Designing a minibinder against an Actinomycetota NIPSNAP domain-containing protein

Target sequence: MAMTSQVTSWRVNPGRGADFLANIAEAKKLHLKMGADQVWVTQHVSGGNPGTISYMMVFESAEKWGKFADAASTNTEWLAFWAKVQQNPSAVIVDQSMYSDLGI

Starting binder: SASADADARDERVLENMLFDMFFNEDQRFRMSGAITERSLDRQTRRLRKAIRLVLRIIPNERVLRRVLRRRARRARSRDLQRVIRRVLRS

Structure prediction before any mutation:
Amino acid sequence: MAMTSQVTSWRVNPGRGADFLANIAEAKKLHLKMGADQVWVTQHVSGGNPGTISYMMVFESAEKWGKFADAASTNTEWLAFWAKVQQNPSAVIVDQSMYSDLGI
Amino acid sequence: SASADADARDERVLENMLFDMFFNEDQRFRMSGAITERSLDRQTRRLRKAIRLVLRIIPNERVLRRVLRRRARRARSRDLQRVIRRVLRS
Repeated sequence: MAMTSQVTSWRVNPGRGADFLANIAEAKKLHLKMGADQVWVTQHVSGGNPGTISYMMVFESAEKWGKFADAASTNTEWLAFWAKVQQNPSAVIVDQSMYSDLGI
Repeated sequence: SASADADARDERVLENMLFDMFFNEDQRFRMSGAITERSLDRQTRRLRKAIRLVLRIIPNERVLRRVLRRRARRARSRDLQRVIRRVLRS
């Protein structure tokens, strides 16, 4: 089955850089535990919206992504963490997409 | 007022929490093509469980139902809309 990725692009609120990076580091730990095969956190260097940060989750297959999505919706550790983050959000989502490898 | 401010904060938190869930569910339906009744039932049960857990954290069912109604009206996928509407009927 094709490798699948989910990419969220974030714009960090002024003055909230340290909070965002701490939150995203914890999110990465939780997402790997819930079944993401890789998580890459990258800063946009050129083009588009400079200063945005991309959060990319990689799954070896669409099936593994499906299991992750199931877990994320009912994982109490993730839900509690995410609720805490959203009480005082440090960034806004600019874009969110999913990609499927074409196998070329 | 304090009550209106609390509802507005709860609405913001609930919308952001559910955004990830609904993005994932929408992608699931797009990736699987035509959905079966069995799969629709399974996803409805999962969303109900997720909502129960969310309500333990943010106990504001009135606001949560408002967010769900808005998402059902805005859903791009007919299947996601069906799941949300089934959950709202309970």

All structures and effects described here came from computational predictions, not from measurements.

Variant 1 carried Phe23→Arg/Arg28→Tyr, both in the binder's first helix. Phe23 had rested against the target's Gln6, Gln96, Ser97 and Met98, while Arg28 lay on target Trp65 and formed a salt bridge with Asp70. The pair was expected to hurt badly, and no reliable binding arrangement emerged. Losing an aromatic contact, the charge pairing or both could have been responsible.

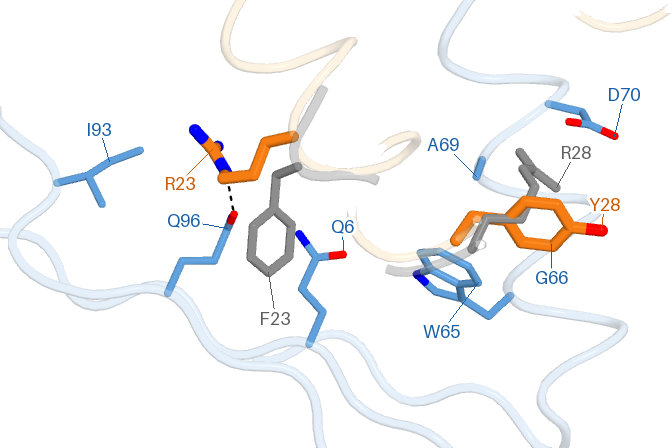
Phe23→Arg/Arg28→Tyr near target Trp65, Asp70 and Gln96, with old side chains gray, new ones orange and target residues blue. These views use one predicted model apiece and draw its polar contacts as dashes; the description keeps to bonds found in a majority of the models.

Variant 2 was Met31→Leu/Ile57→Leu. Met31 had touched the target's Ala62 and Trp65, and Ile57, in the second helix, its Leu79. These mutations were expected to hurt. Leu57 additionally reached Ala80 and Ala83, but Leu31 kept only Trp65, so the shorter reach at 31 may have outweighed any gain.

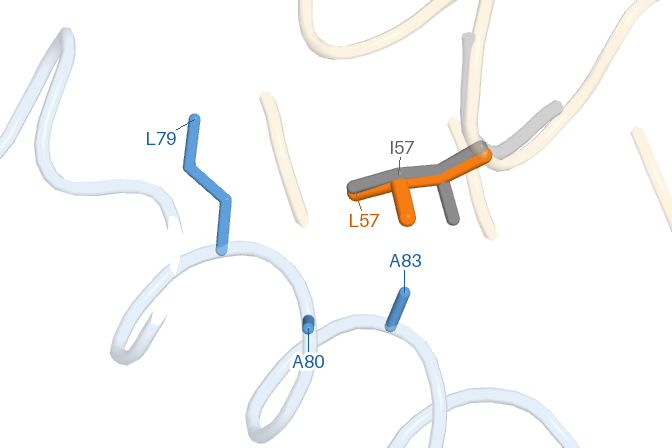
Ile57→Leu beside target Leu79, Ala80 and Ala83.

Variant 3 introduced Lys49→Arg/Ala50→Leu, where the old residues met target Thr74 and Ser73, respectively. It was expected to hurt binding. Both contacts survived and Leu50 added Leu79, yet the binder's Met21 and Arg46 no longer nestled against target Ser73 and Asp70. Perhaps the bulkier leucine wedged the surfaces apart.

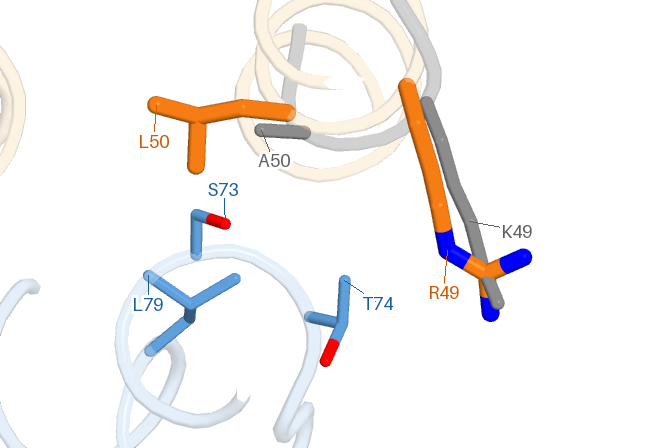
Lys49→Arg/Ala50→Leu with target Ser73, Thr74 and Leu79.

Variant 4, Arg28→Thr/Ile57→Gln, altered the arginine at target Trp65 and Asp70 and the isoleucine at target Leu79. It was expected to hurt severely, and the complex could not be modelled with confidence. Threonine is short and uncharged, and glutamine is a poor partner for leucine, so either might have contributed.

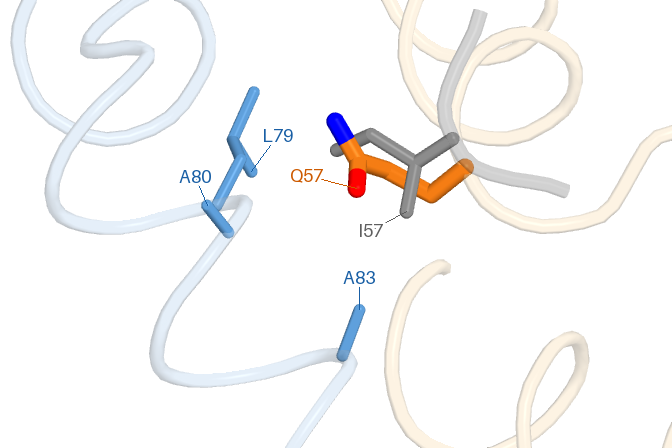
Ile57→Gln near target Leu79, Ala80 and Ala83.

Variant 5 combined Arg12→Tyr/Phe23→Asn. Arg12 had only grazed target Gln86 and Gln87, whereas Phe23 covered the patch around Met98. The combination was expected to hurt. Tyr12 found the target's Pro89, but Asn23 made just a hydrogen bond to Gln96, and the binder's Arg9 and Asn16 lost theirs to Gln87 and Gln86. A small amide was probably no substitute for the ring's broad surface.

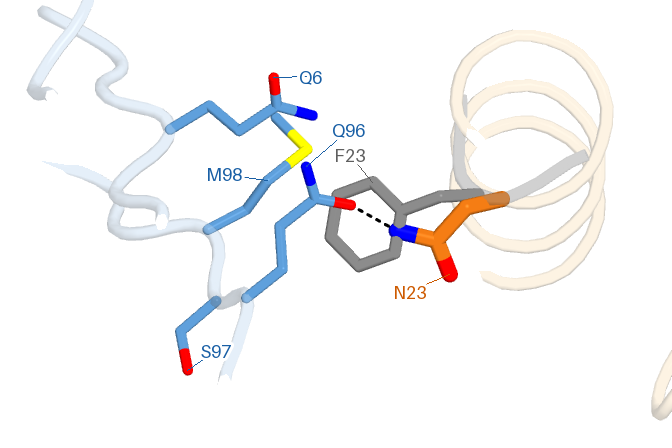
Phe23→Asn facing target Gln6, Gln96, Ser97 and Met98.

Variant 6 made the mutations Val13→Leu/Arg28→Gln. Val13 had sat against target Gln86 and Gln87, and Arg28 against Trp65 and Asp70. They were expected to hurt a great deal. Leu13 kept the same neighbours, though binder Arg9 lost its bond to Gln87. Gln28 still touched Trp65 and hydrogen-bonded to Asp70 and the Gly66 backbone, which suggested that neutral bonds could not replace the positive charge.

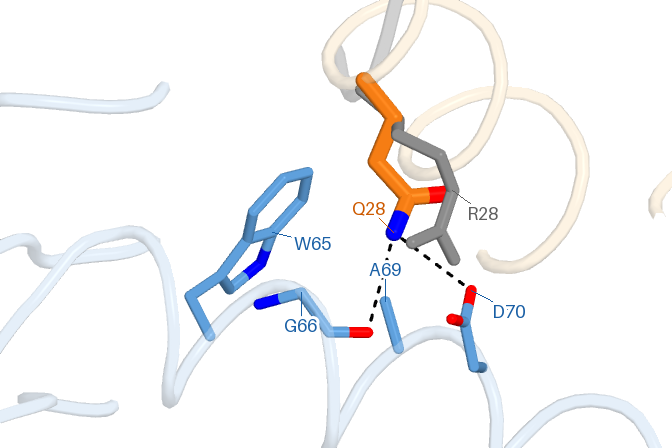
Arg28→Gln among target Trp65, Gly66, Ala69 and Asp70.

Variant 7 was Met17→Tyr/Ile58→Met. Met17 had fitted among the target's Leu79, Trp82 and Ala83, while Ile58, in a loop, brushed Gln87. This variant was expected to hurt greatly and gave no dependable model of the complex. A rigid ring may not have fitted where flexible methionine did.

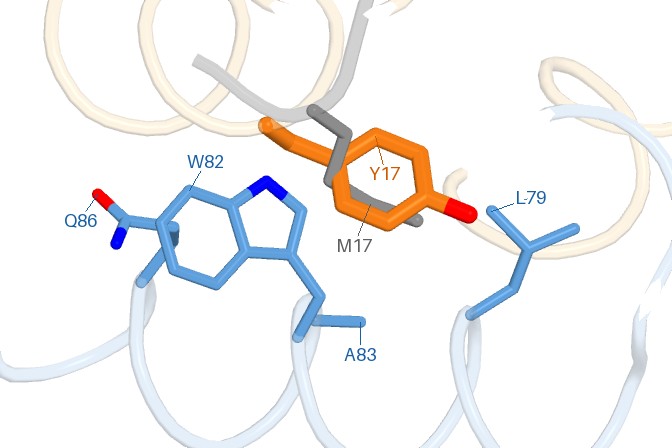
Met17→Tyr near target Leu79, Trp82 and Ala83.

Variant 8, Arg12→Leu/Arg28→Asp, replaced the arginine skimming target Gln86 and Gln87 and the one paired with Asp70. It was expected to hurt heavily, with the binder's placement left uncertain. Putting a negative charge opposite the target's own aspartate was the likelier cause.

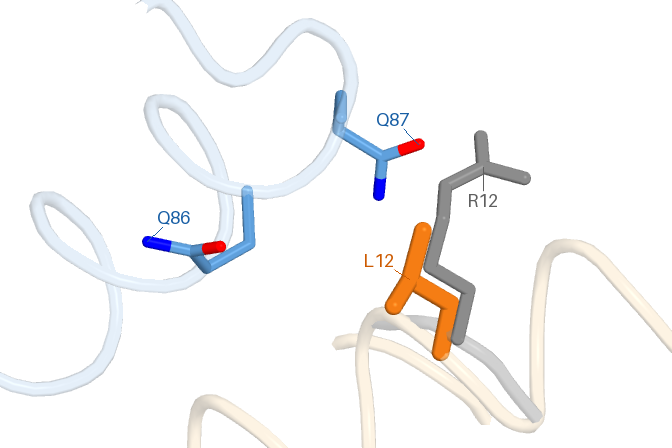
Arg12→Leu near target Gln86 and Gln87, with the variant laid onto the parent's pose.

Variant 9 brought Arg46→Ile/Ala50→Ser to the second helix. Arg46 had formed a salt bridge with target Asp70, and Ala50 had touched Ser73. The pair was expected to help, and it became the parent sequence. Ile46 stayed against Asp70 while the binder's Arg42 took over the salt bridge. Ser50 hydrogen-bonded to the Ser73 backbone, and binder Arg28 to that of Gly66, although Met31 left Ala62. Serine plausibly supplied a bond without leucine's bulk, but neither mutation was tested alone.

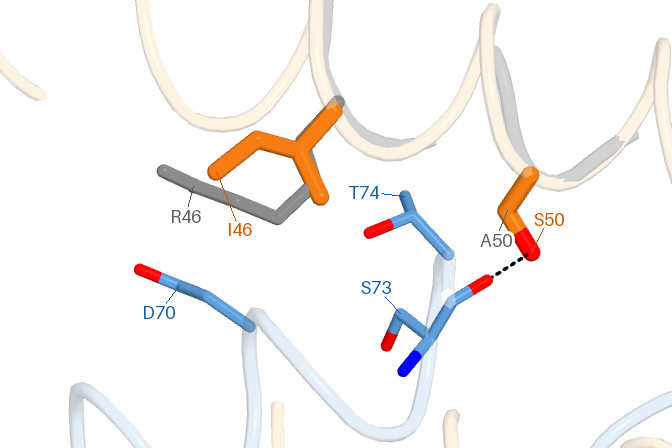
Arg46→Ile/Ala50→Ser with target Asp70, Ser73 and Thr74.

Variant 10 carried Asp20→Gln/Met21→Ala. In the new parent sequence, Asp20 hydrogen-bonded to target Gln96 and Met21 leaned on Ser73. These mutations were expected to hurt. Both new side chains made only glancing contact, and the binder's Phe23 slipped away from Gln6, Ser97 and Met98. The lost bond and the space left by methionine may have let the helix shift.

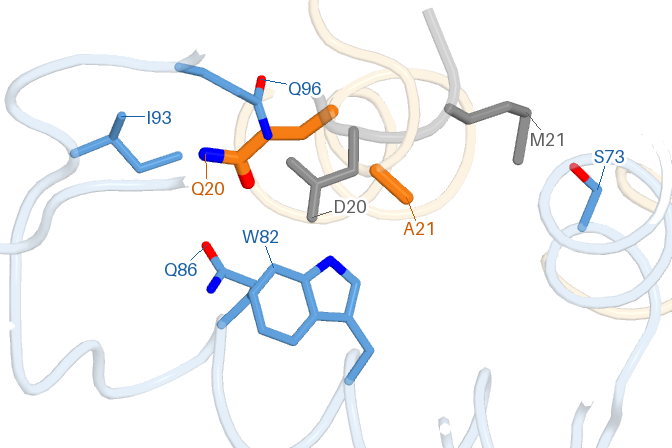
Asp20→Gln/Met21→Ala near target Ser73, Trp82 and Gln96.

Variant 11 was Phe19→Tyr/Glu25→Trp. Phe19 had touched target Ile93 and Gln96, and Glu25 lay near the like-charged Asp70. It was expected to make little difference, and the parent sequence was kept. Tyr19 held the same contacts and Trp25 hydrogen-bonded to Ser73. The lack of benefit suggested that repulsion at 25 was not a major burden.

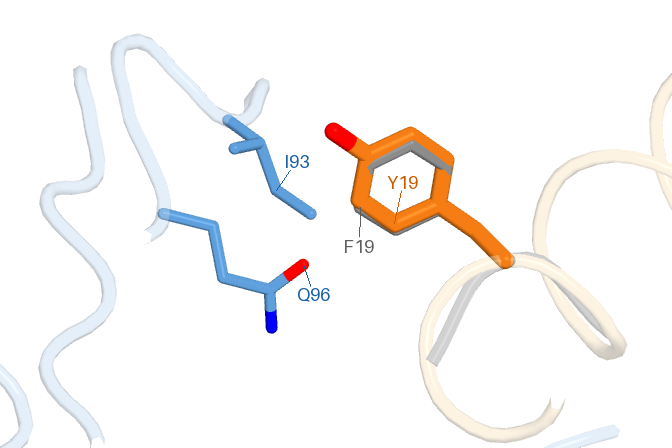
Phe19→Tyr beside target Ile93 and Gln96.

Variant 12 joined Phe23→Trp/Leu53→Asn. Phe23 had spanned target Gln6, Gln96, Ser97 and Met98, and Leu53 had met Thr74, Thr76 and Leu79. Together they were expected to help, and both entered the parent sequence. Trp23 kept the same partners, and binder Met31 now reached Met98. Asn53 gave up Leu79 but stayed on Thr76 and hydrogen-bonded to the Thr74 backbone. The broader ring, the better polar match to the threonines, or both may have provided the gain.

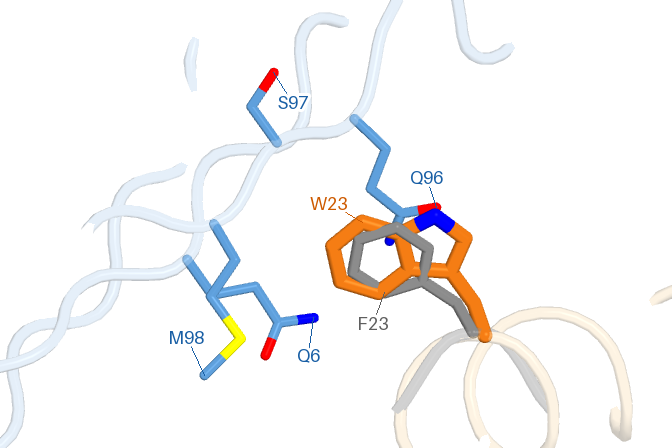
Phe23→Trp against target Gln6, Gln96, Ser97 and Met98.

Variant 13 was Asp20→Gln/Leu64→Ala. Asp20 had bonded to target Gln96, while Leu64, in the third helix, had no lasting target contact. The variant was expected to hurt. Gln20 merely brushed Ile93 and Gln96, and binder Asn24 lost a hydrogen bond to Gln6. The longer side chain may have disturbed this region, though Ala64 could also have loosened the binder's fold.

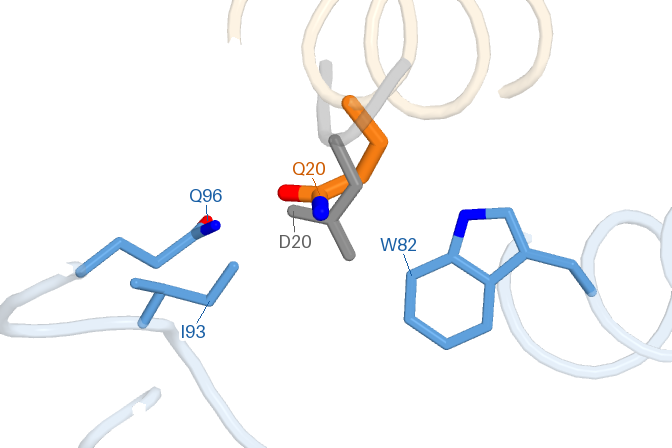
Asp20→Gln near target Trp82, Ile93 and Gln96.

Variant 14 paired Asp20→Gln/Asn24→Leu, replacing the hydrogen-bond partners of target Gln96 and Gln6. Asn24 had also touched Trp65 and Ala69. This was expected to hurt sharply. Gln20 retained the Gln96 bond, but Leu24 lay against Gln6 and Trp65 with no bond or Ala69 contact, and binder Met31 left Met98. As the other Gln20 variants had suffered less, position 24 probably preferred a polar residue.

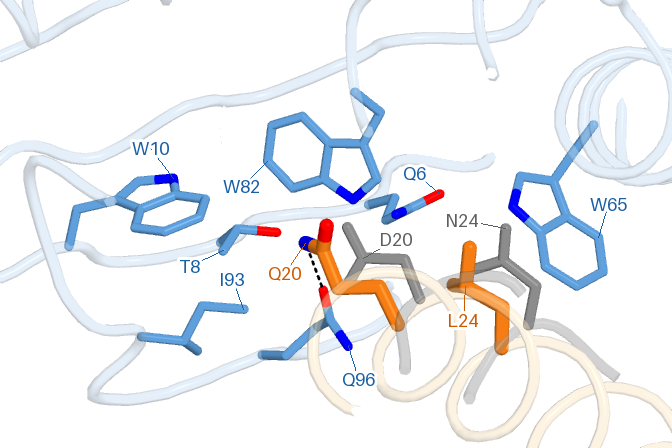
Asp20→Gln/Asn24→Leu near target Gln6, Trp65 and Gln96.

Variant 15 introduced Val13→Tyr/Arg28→Glu. Val13 had adjoined target Gln86 and Gln87, and Arg28 had engaged Trp65, Gly66 and Asp70. The mutations were expected to hurt badly, and no trustworthy complex was obtained. Charge reversal opposite Asp70 was again a likely reason, possibly compounded by crowding at 13.

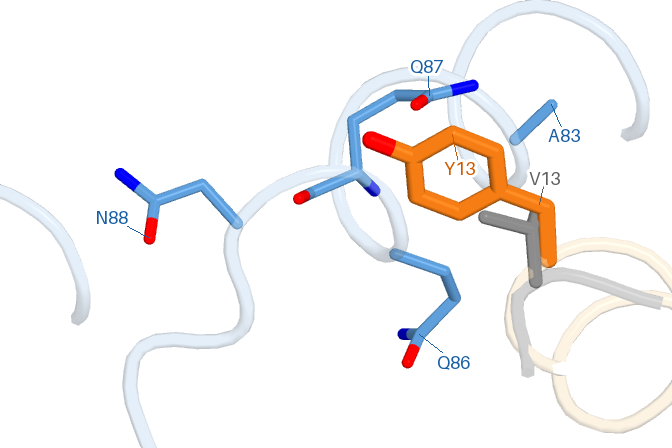
Val13→Tyr near target Gln86 and Gln87, with the variant laid onto the parent's pose.

Variant 16, Phe19→Trp/Asp20→Pro, changed the residues touching target Ile93 and bonded to Gln96. It was expected to leave binding about the same and was not retained. Trp19 reached both of those residues, Pro20 rested on Trp82, and the backbone of binder Met17 hydrogen-bonded to Trp82. These contacts may have offset the lost bond and proline's usual strain on a helix.

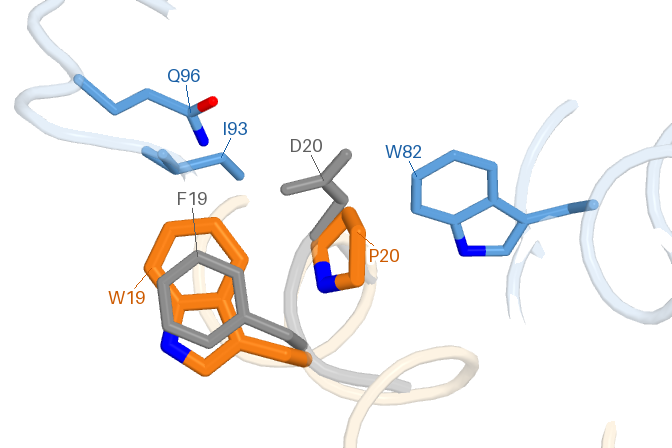
Phe19→Trp/Asp20→Pro with target Trp82, Ile93 and Gln96.

Variant 17 was Phe19→Leu/Gln27→Asn. Phe19 had touched target Ile93, and Gln27 both Trp65 and Met98. No real effect was expected, so the parent sequence stood. Asn27 kept its contacts, Leu19 only grazed Ile93 and Gln96, and binder Arg28 lost its Gly66 bond. Apparently the ring at 19 contributed little.

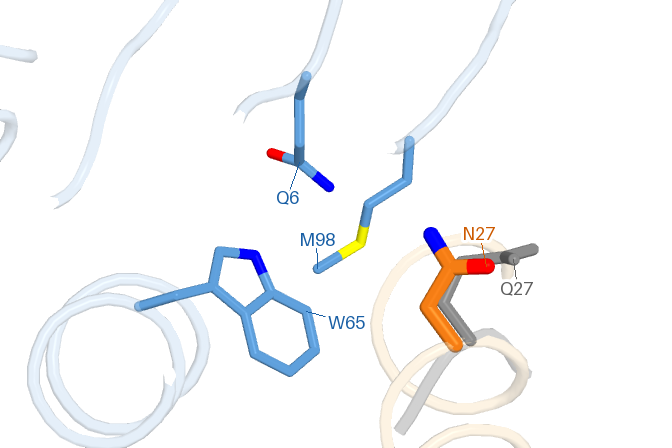
Gln27→Asn beside target Gln6, Trp65 and Met98.

The best design overall was variant 12, carrying Phe23→Trp/Arg46→Ile/Ala50→Ser/Leu53→Asn. Its interface was modelled with confidence, and it was predicted to bind far better than the starting binder.

Final sequence: SASADADARDERVLENMLFDMFWNEDQRFRMSGAITERSLDRQTRILRKSIRNVLRIIPNERVLRRVLRRRARRARSRDLQRVIRRVLRS

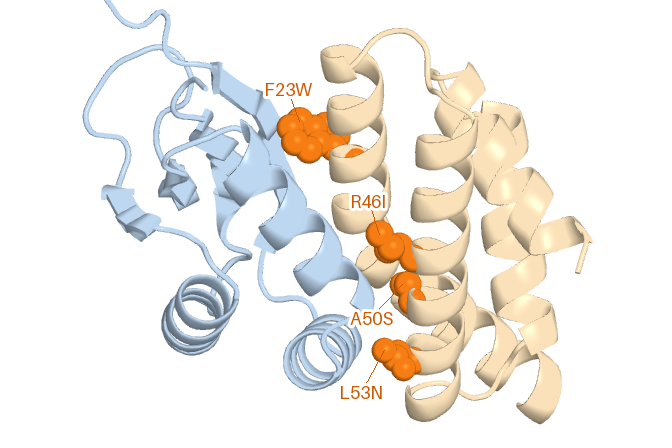
The whole final complex, with the target pale blue, the binder pale orange and side chains that differ from the start as orange spheres.

For this target, the predictions favored a binder whose first two helices carried the interface, though paired mutations made every assignment an inference. Arg28, facing the target's Trp65 and Asp70, looked most important, since every variant lacking it was expected to hurt greatly. Position 23 suited a large aromatic ring over target Gln96 to Met98, and position 24 a small polar residue bonding to Gln6. Methionine at 17 and isoleucine at 57 covered the hydrophobic patch around target Leu79, with methionines at 21 and 31 also worth keeping. Along the second helix, the predictions favored small polar residues at 50 and 53 that bonded to the backbone of target Ser73 and Thr74, with isoleucine at 46 and Arg42 meeting Asp70. Positions 19, 25 and 27 appeared tolerant. The choices to avoid were neutral or acidic residues at 28, arginine or asparagine at 23, glutamine at 20, leucine at 24, and added bulk at 13, 17 or 50.